Client: The chemical problem here is a mixed surface. The target is small, acid-soluble spore protein I from Domibacillus, and the site is mostly helical, with greasy leucine, isoleucine, methionine and proline side chains set among polar asparagines and glutamines and a few charged residues. A binder has to cover the greasy parts without leaving the polar ones unsatisfied. The binder is a nanobody, and both chains are numbered sequentially.

Target: MNLRNAIIQNLHGQNENQLSATIQDAVAQGEEKTLPGLGVMFELFWKNSQNDEKQVVLQKMASALQS

Starting nanobody: QVQLQESGGGLVQAGGSLRLSCAASERSSRILTMGWFRQGPGKEREFAAAIFWNSGSTYYADSVKGRFTISRDNDKNTVYLQMNSLKPDDTAVYYCAALVHLLYGLPDDEDYYDYWGQGTQVTVSS

This is the structural model for those sequences.
Amino acid sequence: MNLRNAIIQNLHGQNENQLSATIQDAVAQGEEKTLPGLGVMFELFWKNSQNDEKQVVLQKMASALQS
Amino acid sequence: QVQLQESGGGLVQAGGSLRLSCAASERSSRILTMGWFRQGPGKEREFAAAIFWNSGSTYYADSVKGRFTISRDNDKNTVYLQMNSLKPDDTAVYYCAALVHLLYGLPDDEDYYDYWGQGTQVTVSS
């Protein structure tokens, strides 16, 4: 079993409310060990989103990185 | 905060069976993985089995594969370890463990888990 697959197994079947809680918990922890999970979730979003949805996210990320 | 309580340990003859249970206290709706580890006399604690809660996928140490079966009851927040064809070498304190926070790692590593039970003794007589 590889590390990406372990993350996916833990995320499997989570609904939107559970995913929201998972993201909020990972962000609140702020620890390096939570970053790969956030990365996998972002990858899922990216692969399953339209360009207009991606553009909104990019604008927010770019704005947060300006300061 | 999760508290884990193991039960079902005891004395059994070689070739026999036992079923361990581990109940997670309260409403931890966020259990991601549960696992079983064991520590035999004079040995280091070692991985036995794990189950990914949502997918139901399971993972076993080679030493127990085919003889032990891990399963779960979502409604009771309980994991089970069915141990068949028990051998004297299976004598150990069996510990339940739970992952609640999504952490980078593999389920056979002790550092993967956030919470641990107190352990239940299994003794297999020859």

What does the starting interface look like?

Consultant: It is a model: the structures and the binding outcomes we discuss are all computed, and none has been measured in the laboratory. In that model, CDR3 does much of the work. The binder's Leu102 lies against the target's Asn10, Leu11, Thr22 and Gly37, while His101 hydrogen-bonds to Asp25. From CDR2, Phe52 covers Met1, Ala6, Gln9 and Asn10.

Client: Start in CDR3, with isoleucine in place of Leu103. Is that mutation harmful or helpful?

Consultant: Helpful, apparently: the predictions favor it plainly, so it joins the working design. Leu103 only grazes the target's Lys33 and Thr34, whereas Ile103 packs against Lys33. The new side chain is just as greasy but differently branched, which may suit the carbon chain of that lysine better. Elsewhere, Asn54 loses its hydrogen bond to the backbone of His12.

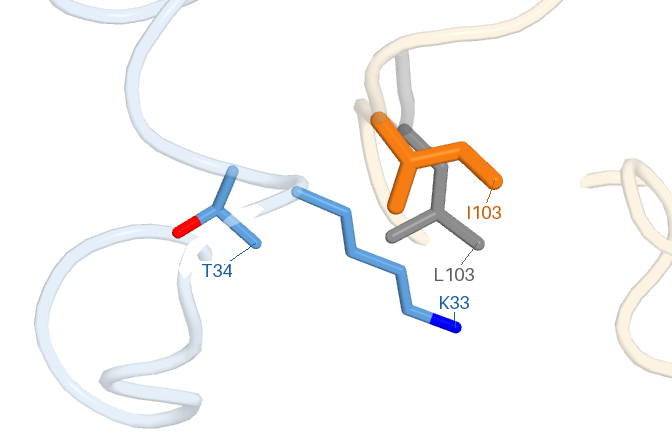
Isoleucine in place of Leu103 (old side chain gray, new one orange), with the target's Lys33 and Thr34 in blue. These views use one predicted model apiece and draw its polar contacts as dashes; only those that persist from model to model count as bonds in the text.

Client: Next door, tell me if tyrosine in place of His101 compromises binding.

Consultant: Yes, binding is badly compromised in the predictions, and the working design keeps its histidine. His101 hydrogen-bonds to the target's Asp25 and packs on Asp25 and Gln29. The model cannot place Tyr101 with any certainty, so there are no new contacts to compare. Tyrosine is larger, and probably does not fit where histidine does.

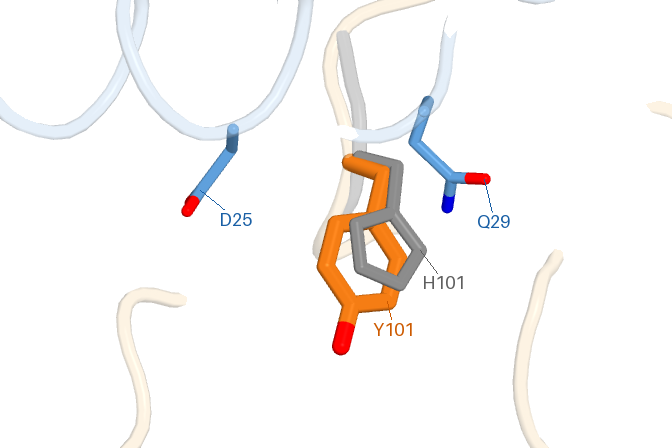
Tyrosine in place of His101, with the target's Asp25 and Gln29.

Client: If we introduced phenylalanine in place of Tyr104, also in CDR3, should we expect the binder to improve?

Consultant: No, expect a decline, a plain one by prediction, so Tyr104 stays. The contacts don't explain it. Tyr104 packs on the target's Leu3 and Pro36, and its backbone hydrogen-bonds with that of Lys33. Phe104 keeps all of this and adds Ile7. What it lacks is tyrosine's hydroxyl, but the model shows no contact that depends on that group.

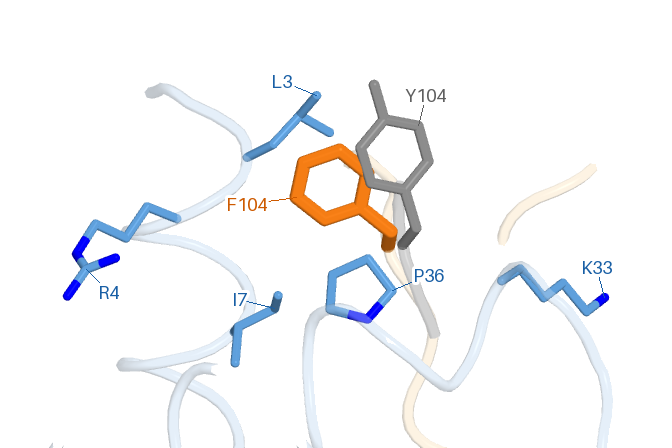
Phenylalanine in place of Tyr104, with the target's Leu3, Arg4, Ile7, Lys33 and Pro36.

Client: Over to CDR1. Does phenylalanine in place of Leu32 make this binder stickier to the target?

Consultant: No, less sticky, according to the predictions, and the variant is set aside. Leu32 packs on the target's Asn10, and so does Phe32, so the listed contacts again give no clear reason. The bulkier aromatic ring may simply be harder to accommodate there.

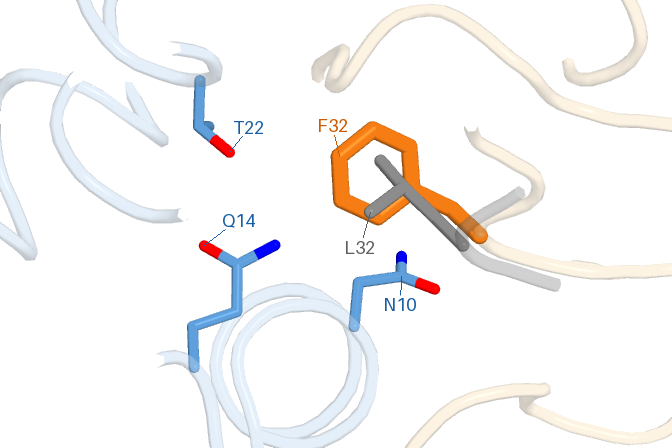
Phenylalanine in place of Leu32, with the target's Asn10, Gln14 and Thr22.

Client: Tyr112 sits near the end of CDR3. Is it true that phenylalanine in its place would leave binding to the target unaffected?

Consultant: No, binding would drop, by prediction, so the tyrosine remains. Here the contacts do offer a reason. Tyr112 hydrogen-bonds to the target's Asn10, while Phe112, which has no hydroxyl, makes only slight contact with it. A polar asparagine has probably lost a partner.

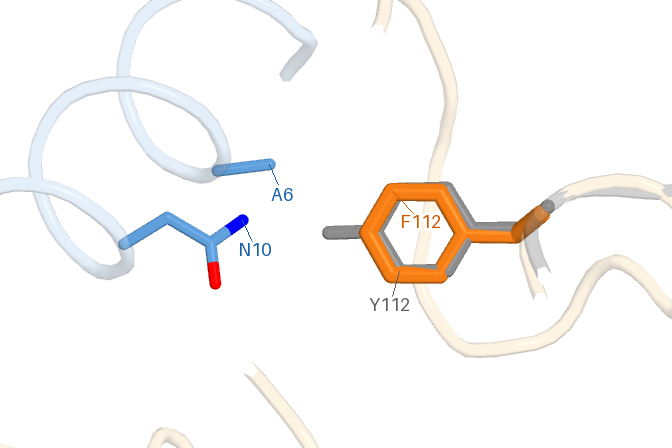
Phenylalanine in place of Tyr112, with the target's Ala6 and Asn10.

Client: In CDR2, consider isoleucine in place of Asn54. Is this mutation harmful or helpful?

Consultant: Helpful, apparently; the predicted gain is plain, and Ile54 enters the working design. With its earlier hydrogen bond already gone, Asn54 has only light contact with the target's His12, Gly13, Gln14 and Gln18. Ile54 packs on Gly13 and Gln14, and the binder's Tyr59 now reaches Met1. A greasy side chain probably gains more from lying against this loop than a loosely held polar one does.

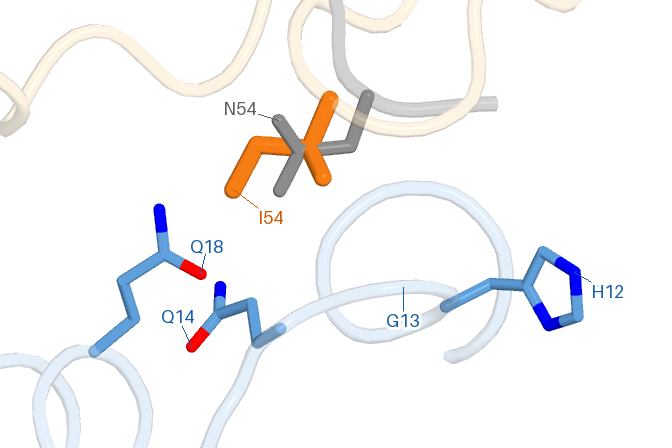
Isoleucine in place of Asn54, with the target's His12, Gly13, Gln14 and Gln18.

Client: Now two CDR3 mutations together: alanine in place of His101 and isoleucine in place of Leu106. Tell me if the pair compromises binding.

Consultant: Yes, severely, in the predictions, and neither mutation is kept. Before the change, His101 hydrogen-bonds to the target's Asp25 and packs on Gln29, while Leu106 packs on Met1, Asn2 and Leu3. Afterward, neither new side chain has a reliable position in the model. Alanine cannot make histidine's side-chain hydrogen bond, which may matter, but this variant cannot divide the blame between the two.

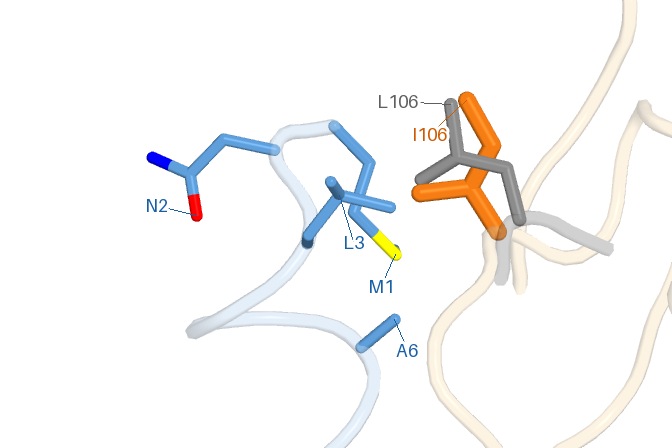
Isoleucine in place of Leu106, with the target's Met1, Asn2, Leu3 and Ala6.

Client: Ile103 lies against a lysine. If we introduced aspartate in its place, should we expect the binder to improve?

Consultant: No, expect a steep decline, on the computed evidence, so Ile103 stays. Asp103 does form a salt bridge with the target's Lys33 and still packs on it. Meanwhile, the neighboring Leu102 loses its packing on Asn10 and Leu11. The likely lesson is that a new charge pair doesn't repay disturbing the greasy contacts beside it.

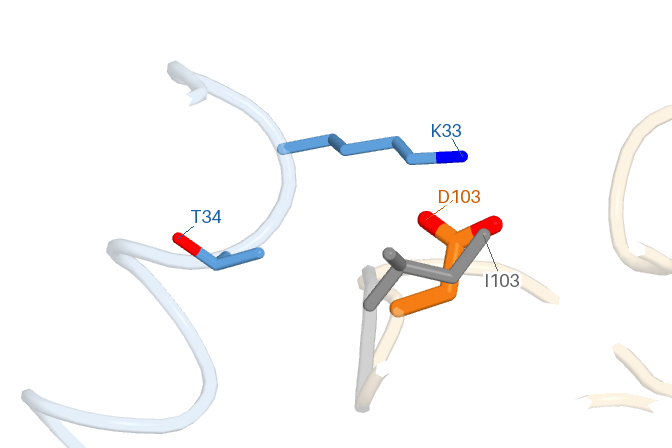
Aspartate in place of Ile103, with the target's Lys33 and Thr34.

Client: Another pair: leucine in place of Arg30 in CDR1, and alanine in place of Ser55 in CDR2. Does this make the binder stickier to the target?

Consultant: Yes, stickier, by a plain predicted margin, and both mutations are carried forward. In the working design Arg30 has no lasting contact with the target, whereas Leu30 packs on Gln18. Position 55 packs on His12 both before and after. The new contact at Leu30 is a plausible source of the gain, but the mutations came together, so neither can be credited alone.

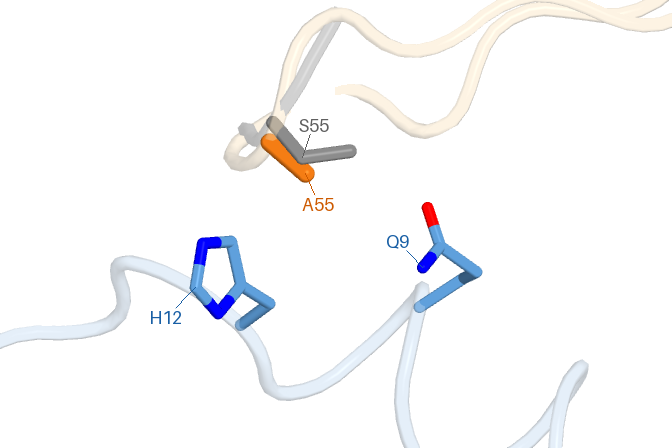
Alanine in place of Ser55, with the target's Gln9 and His12.

Client: With those in place, is it true that returning position 54 to asparagine, in place of Ile54, would leave binding to the target unaffected?

Consultant: No, binding would drop, the predictions say, so isoleucine holds its place. Ile54 packs on the target's Gly13 and Gln14, while Asn54 goes back to light touches on His12, Gly13, Gln14 and Gln18. This mirrors the earlier swap, and suggests that the preference for a greasy residue survives the changes at positions 30 and 55.

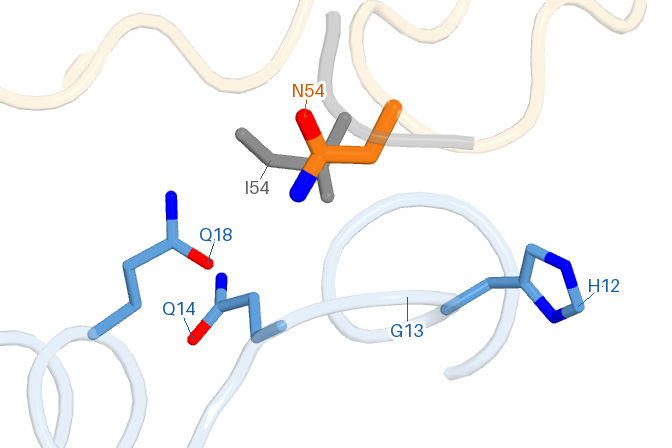
Asparagine in place of Ile54, with the target's His12, Gly13, Gln14 and Gln18.

Client: Take phenylalanine in place of Leu32 again, this time with methionine in place of Phe52 in CDR2. Is the combination harmful or helpful?

Consultant: Harmful, apparently, and the predicted loss is large; the working design is unchanged. Leu32 packs on the target's Asn10, and Phe52 covers Met1, Ala6, Gln9 and Asn10. The model gives no trustworthy placement for either replacement. Phe32 alone was already unfavorable. Methionine also gives up an aromatic ring, which may add to the harm, though no variant tests that separately.

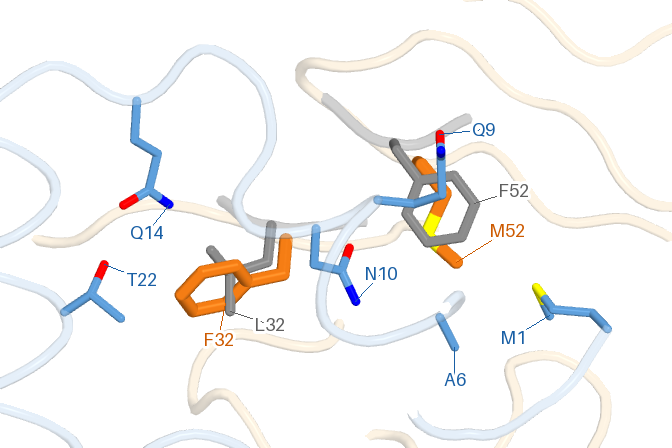
Methionine in place of Phe52 and phenylalanine in place of Leu32, with the target's Met1, Ala6, Gln9, Asn10, Gln14 and Thr22.

Client: Perhaps position 54 would suit a longer polar side chain. Tell me if glutamine in place of Ile54 compromises binding.

Consultant: Yes, binding is plainly compromised, as modelled, and Ile54 remains. Gln54 does find partners: it hydrogen-bonds to the backbone of the target's Gly13 and to Gln18. What it gives up is isoleucine's packing on Gly13 and Gln14. The hydrogen bonds probably don't make up for the loss of a greasy surface.

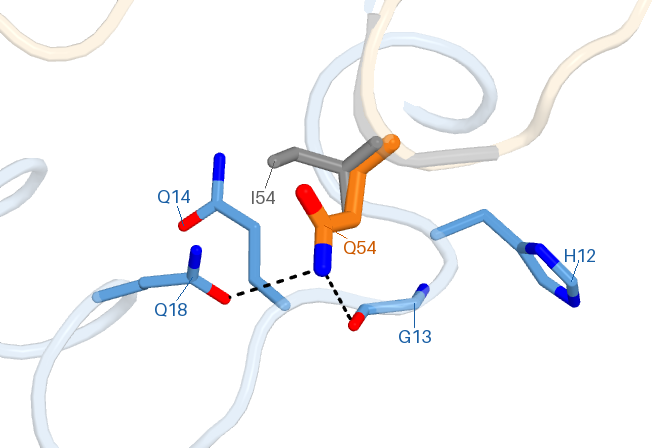
Glutamine in place of Ile54, with the target's His12, Gly13, Gln14 and Gln18.

Client: Back to His101. If we introduced asparagine there, smaller but still polar, should we expect the binder to improve?

Consultant: No, expect a sharp decline, by prediction, so histidine stays. His101 hydrogen-bonds to the target's Asp25 and packs on both Asp25 and Gln29. Asn101 keeps only the packing on Gln29. Being polar is evidently not enough; the shorter side chain probably fails to engage the aspartate.

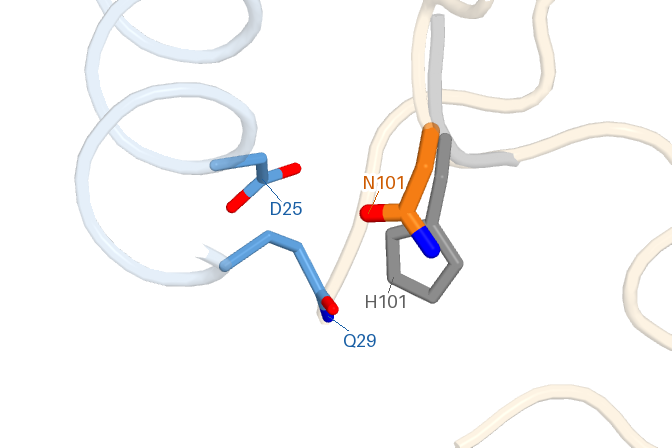
Asparagine in place of His101, with the target's Asp25 and Gln29.

Client: Another pair, then: leucine in place of Phe52 and methionine in place of Leu106. Does it make the binder stickier to the target?

Consultant: No, far less sticky, in the predictions, and both mutations are dropped. Phe52 packs on the target's Met1, Ala6, Gln9 and Asn10, and Leu106 on Met1, Asn2 and Leu3. Neither Leu52 nor Met106 settles into a dependable position. All four side chains are greasy, so shape may matter here as well as greasiness, but the two effects can't be separated.

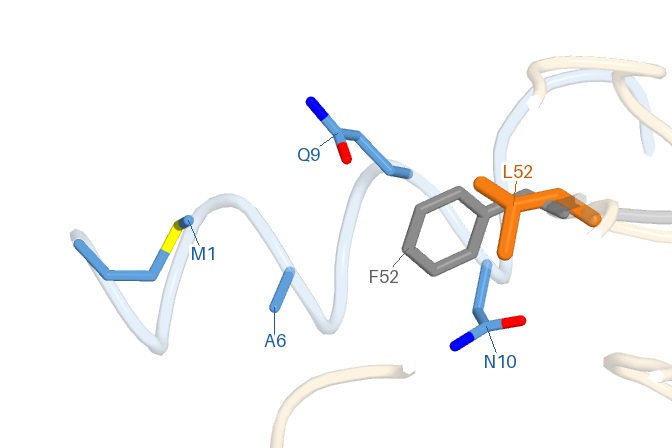
Leucine in place of Phe52, with the target's Met1, Ala6, Gln9 and Asn10.

Client: What about removing the side chain at 101 altogether? Is it true that glycine in place of His101 would leave binding to the target unaffected?

Consultant: No, binding would drop heavily, by prediction, and His101 is retained. Its hydrogen bond to the target's Asp25 and its packing on Asp25 and Gln29 disappear, leaving Gly101 with faint contact to Asn10 and Asp25. Leu102 also loses its packing on Asn10. Glycine has no side chain to replace what histidine supplies.

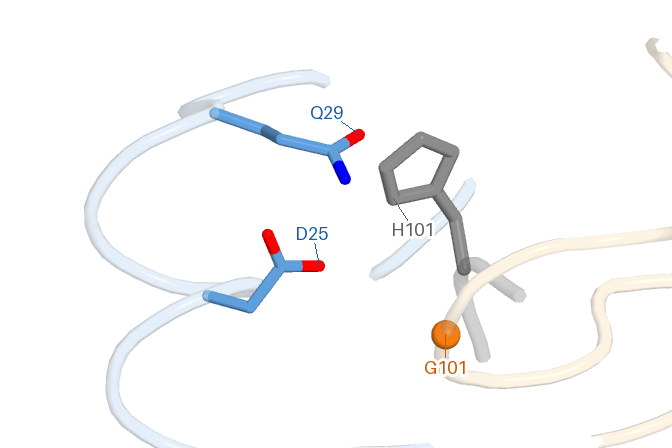
Glycine in place of His101, with the target's Asp25 and Gln29.

Client: Position 104 didn't favor phenylalanine. Is tryptophan in place of Tyr104 harmful or helpful?

Consultant: Helpful, apparently, with a plain predicted gain, so Trp104 enters the working design. Tyr104 packs on the target's Leu3, Ile7 and Pro36, and its backbone hydrogen-bonds with that of Lys33. Trp104 keeps all of that and adds packing on Arg4. Its larger aromatic surface is the likely reason.

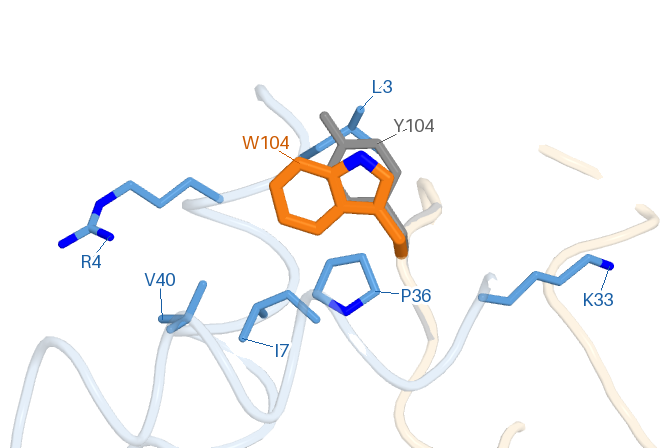
Tryptophan in place of Tyr104, with the target's Leu3, Arg4, Ile7, Lys33, Pro36 and Val40.

Client: And Leu102, in the middle of CDR3: tell me if tyrosine in its place compromises binding.

Consultant: Yes, very badly, according to the predictions, and leucine stays. Leu102 packs on the target's Ile7, Asn10, Leu11, Thr22 and Gly37. Tyr102 has no position the model can vouch for. A bulkier side chain with a polar hydroxyl is probably a poor match for a spot that holds leucine so closely.

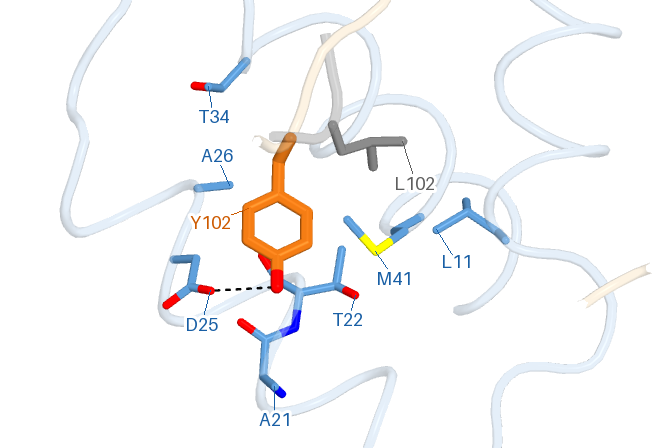
Tyrosine in place of Leu102, with the target's Leu11, Ala21, Thr22, Asp25, Ala26, Thr34 and Met41.

Client: Where does that leave the working design?

Consultant: The version carrying Leu30, Ile54, Ala55, Ile103 and Trp104 is the best overall, and it is predicted to bind far better than the starting nanobody. Its modelled interface is confident, though whether it really binds is unknown.

Final nanobody: QVQLQESGGGLVQAGGSLRLSCAASERSSLILTMGWFRQGPGKEREFAAAIFWIAGSTYYADSVKGRFTISRDNDKNTVYLQMNSLKPDDTAVYYCAALVHLIWGLPDDEDYYDYWGQGTQVTVSS

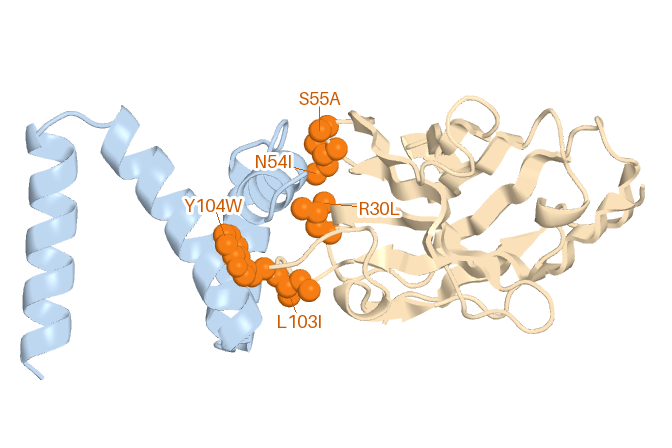
The whole final complex, with the target in pale blue, the binder in pale orange, and the side chains that differ from the start as orange spheres.

Client: So what does this target want from a binder?

Consultant: The predictions favor a greasy, well-shaped CDR3 with a few precise polar contacts. Position 101 wants histidine, facing the target's Asp25 and Gln29: tyrosine, asparagine and glycine each cost a great deal, and alanine failed in a pair. Position 102 wants leucine, set among Ile7, Asn10, Leu11, Thr22 and Gly37; avoid tyrosine. At 103, against Lys33, isoleucine is preferred to leucine, and aspartate is to be avoided despite its salt bridge. At 104, near Leu3, Ile7 and Pro36, tryptophan is favored over tyrosine, and tyrosine over phenylalanine. Position 112 should keep the tyrosine hydroxyl that meets Asn10.

Client: And outside CDR3?

Consultant: Position 54 favors isoleucine against the Gly13 and Gln14 loop, ahead of asparagine or glutamine. Position 32 favors leucine over phenylalanine beside Asn10. Leucine at 30 and alanine at 55 are favored as a pair, with their shares unknown. Phe52 and Leu106, which cover the target's first residues and the nearby helix, look worth keeping, but their replacements were tried only in combinations, so that advice is more tentative. The general caution is not to trade snug greasy packing for a new polar contact, while protecting the hydrogen bonds at 101 and 112.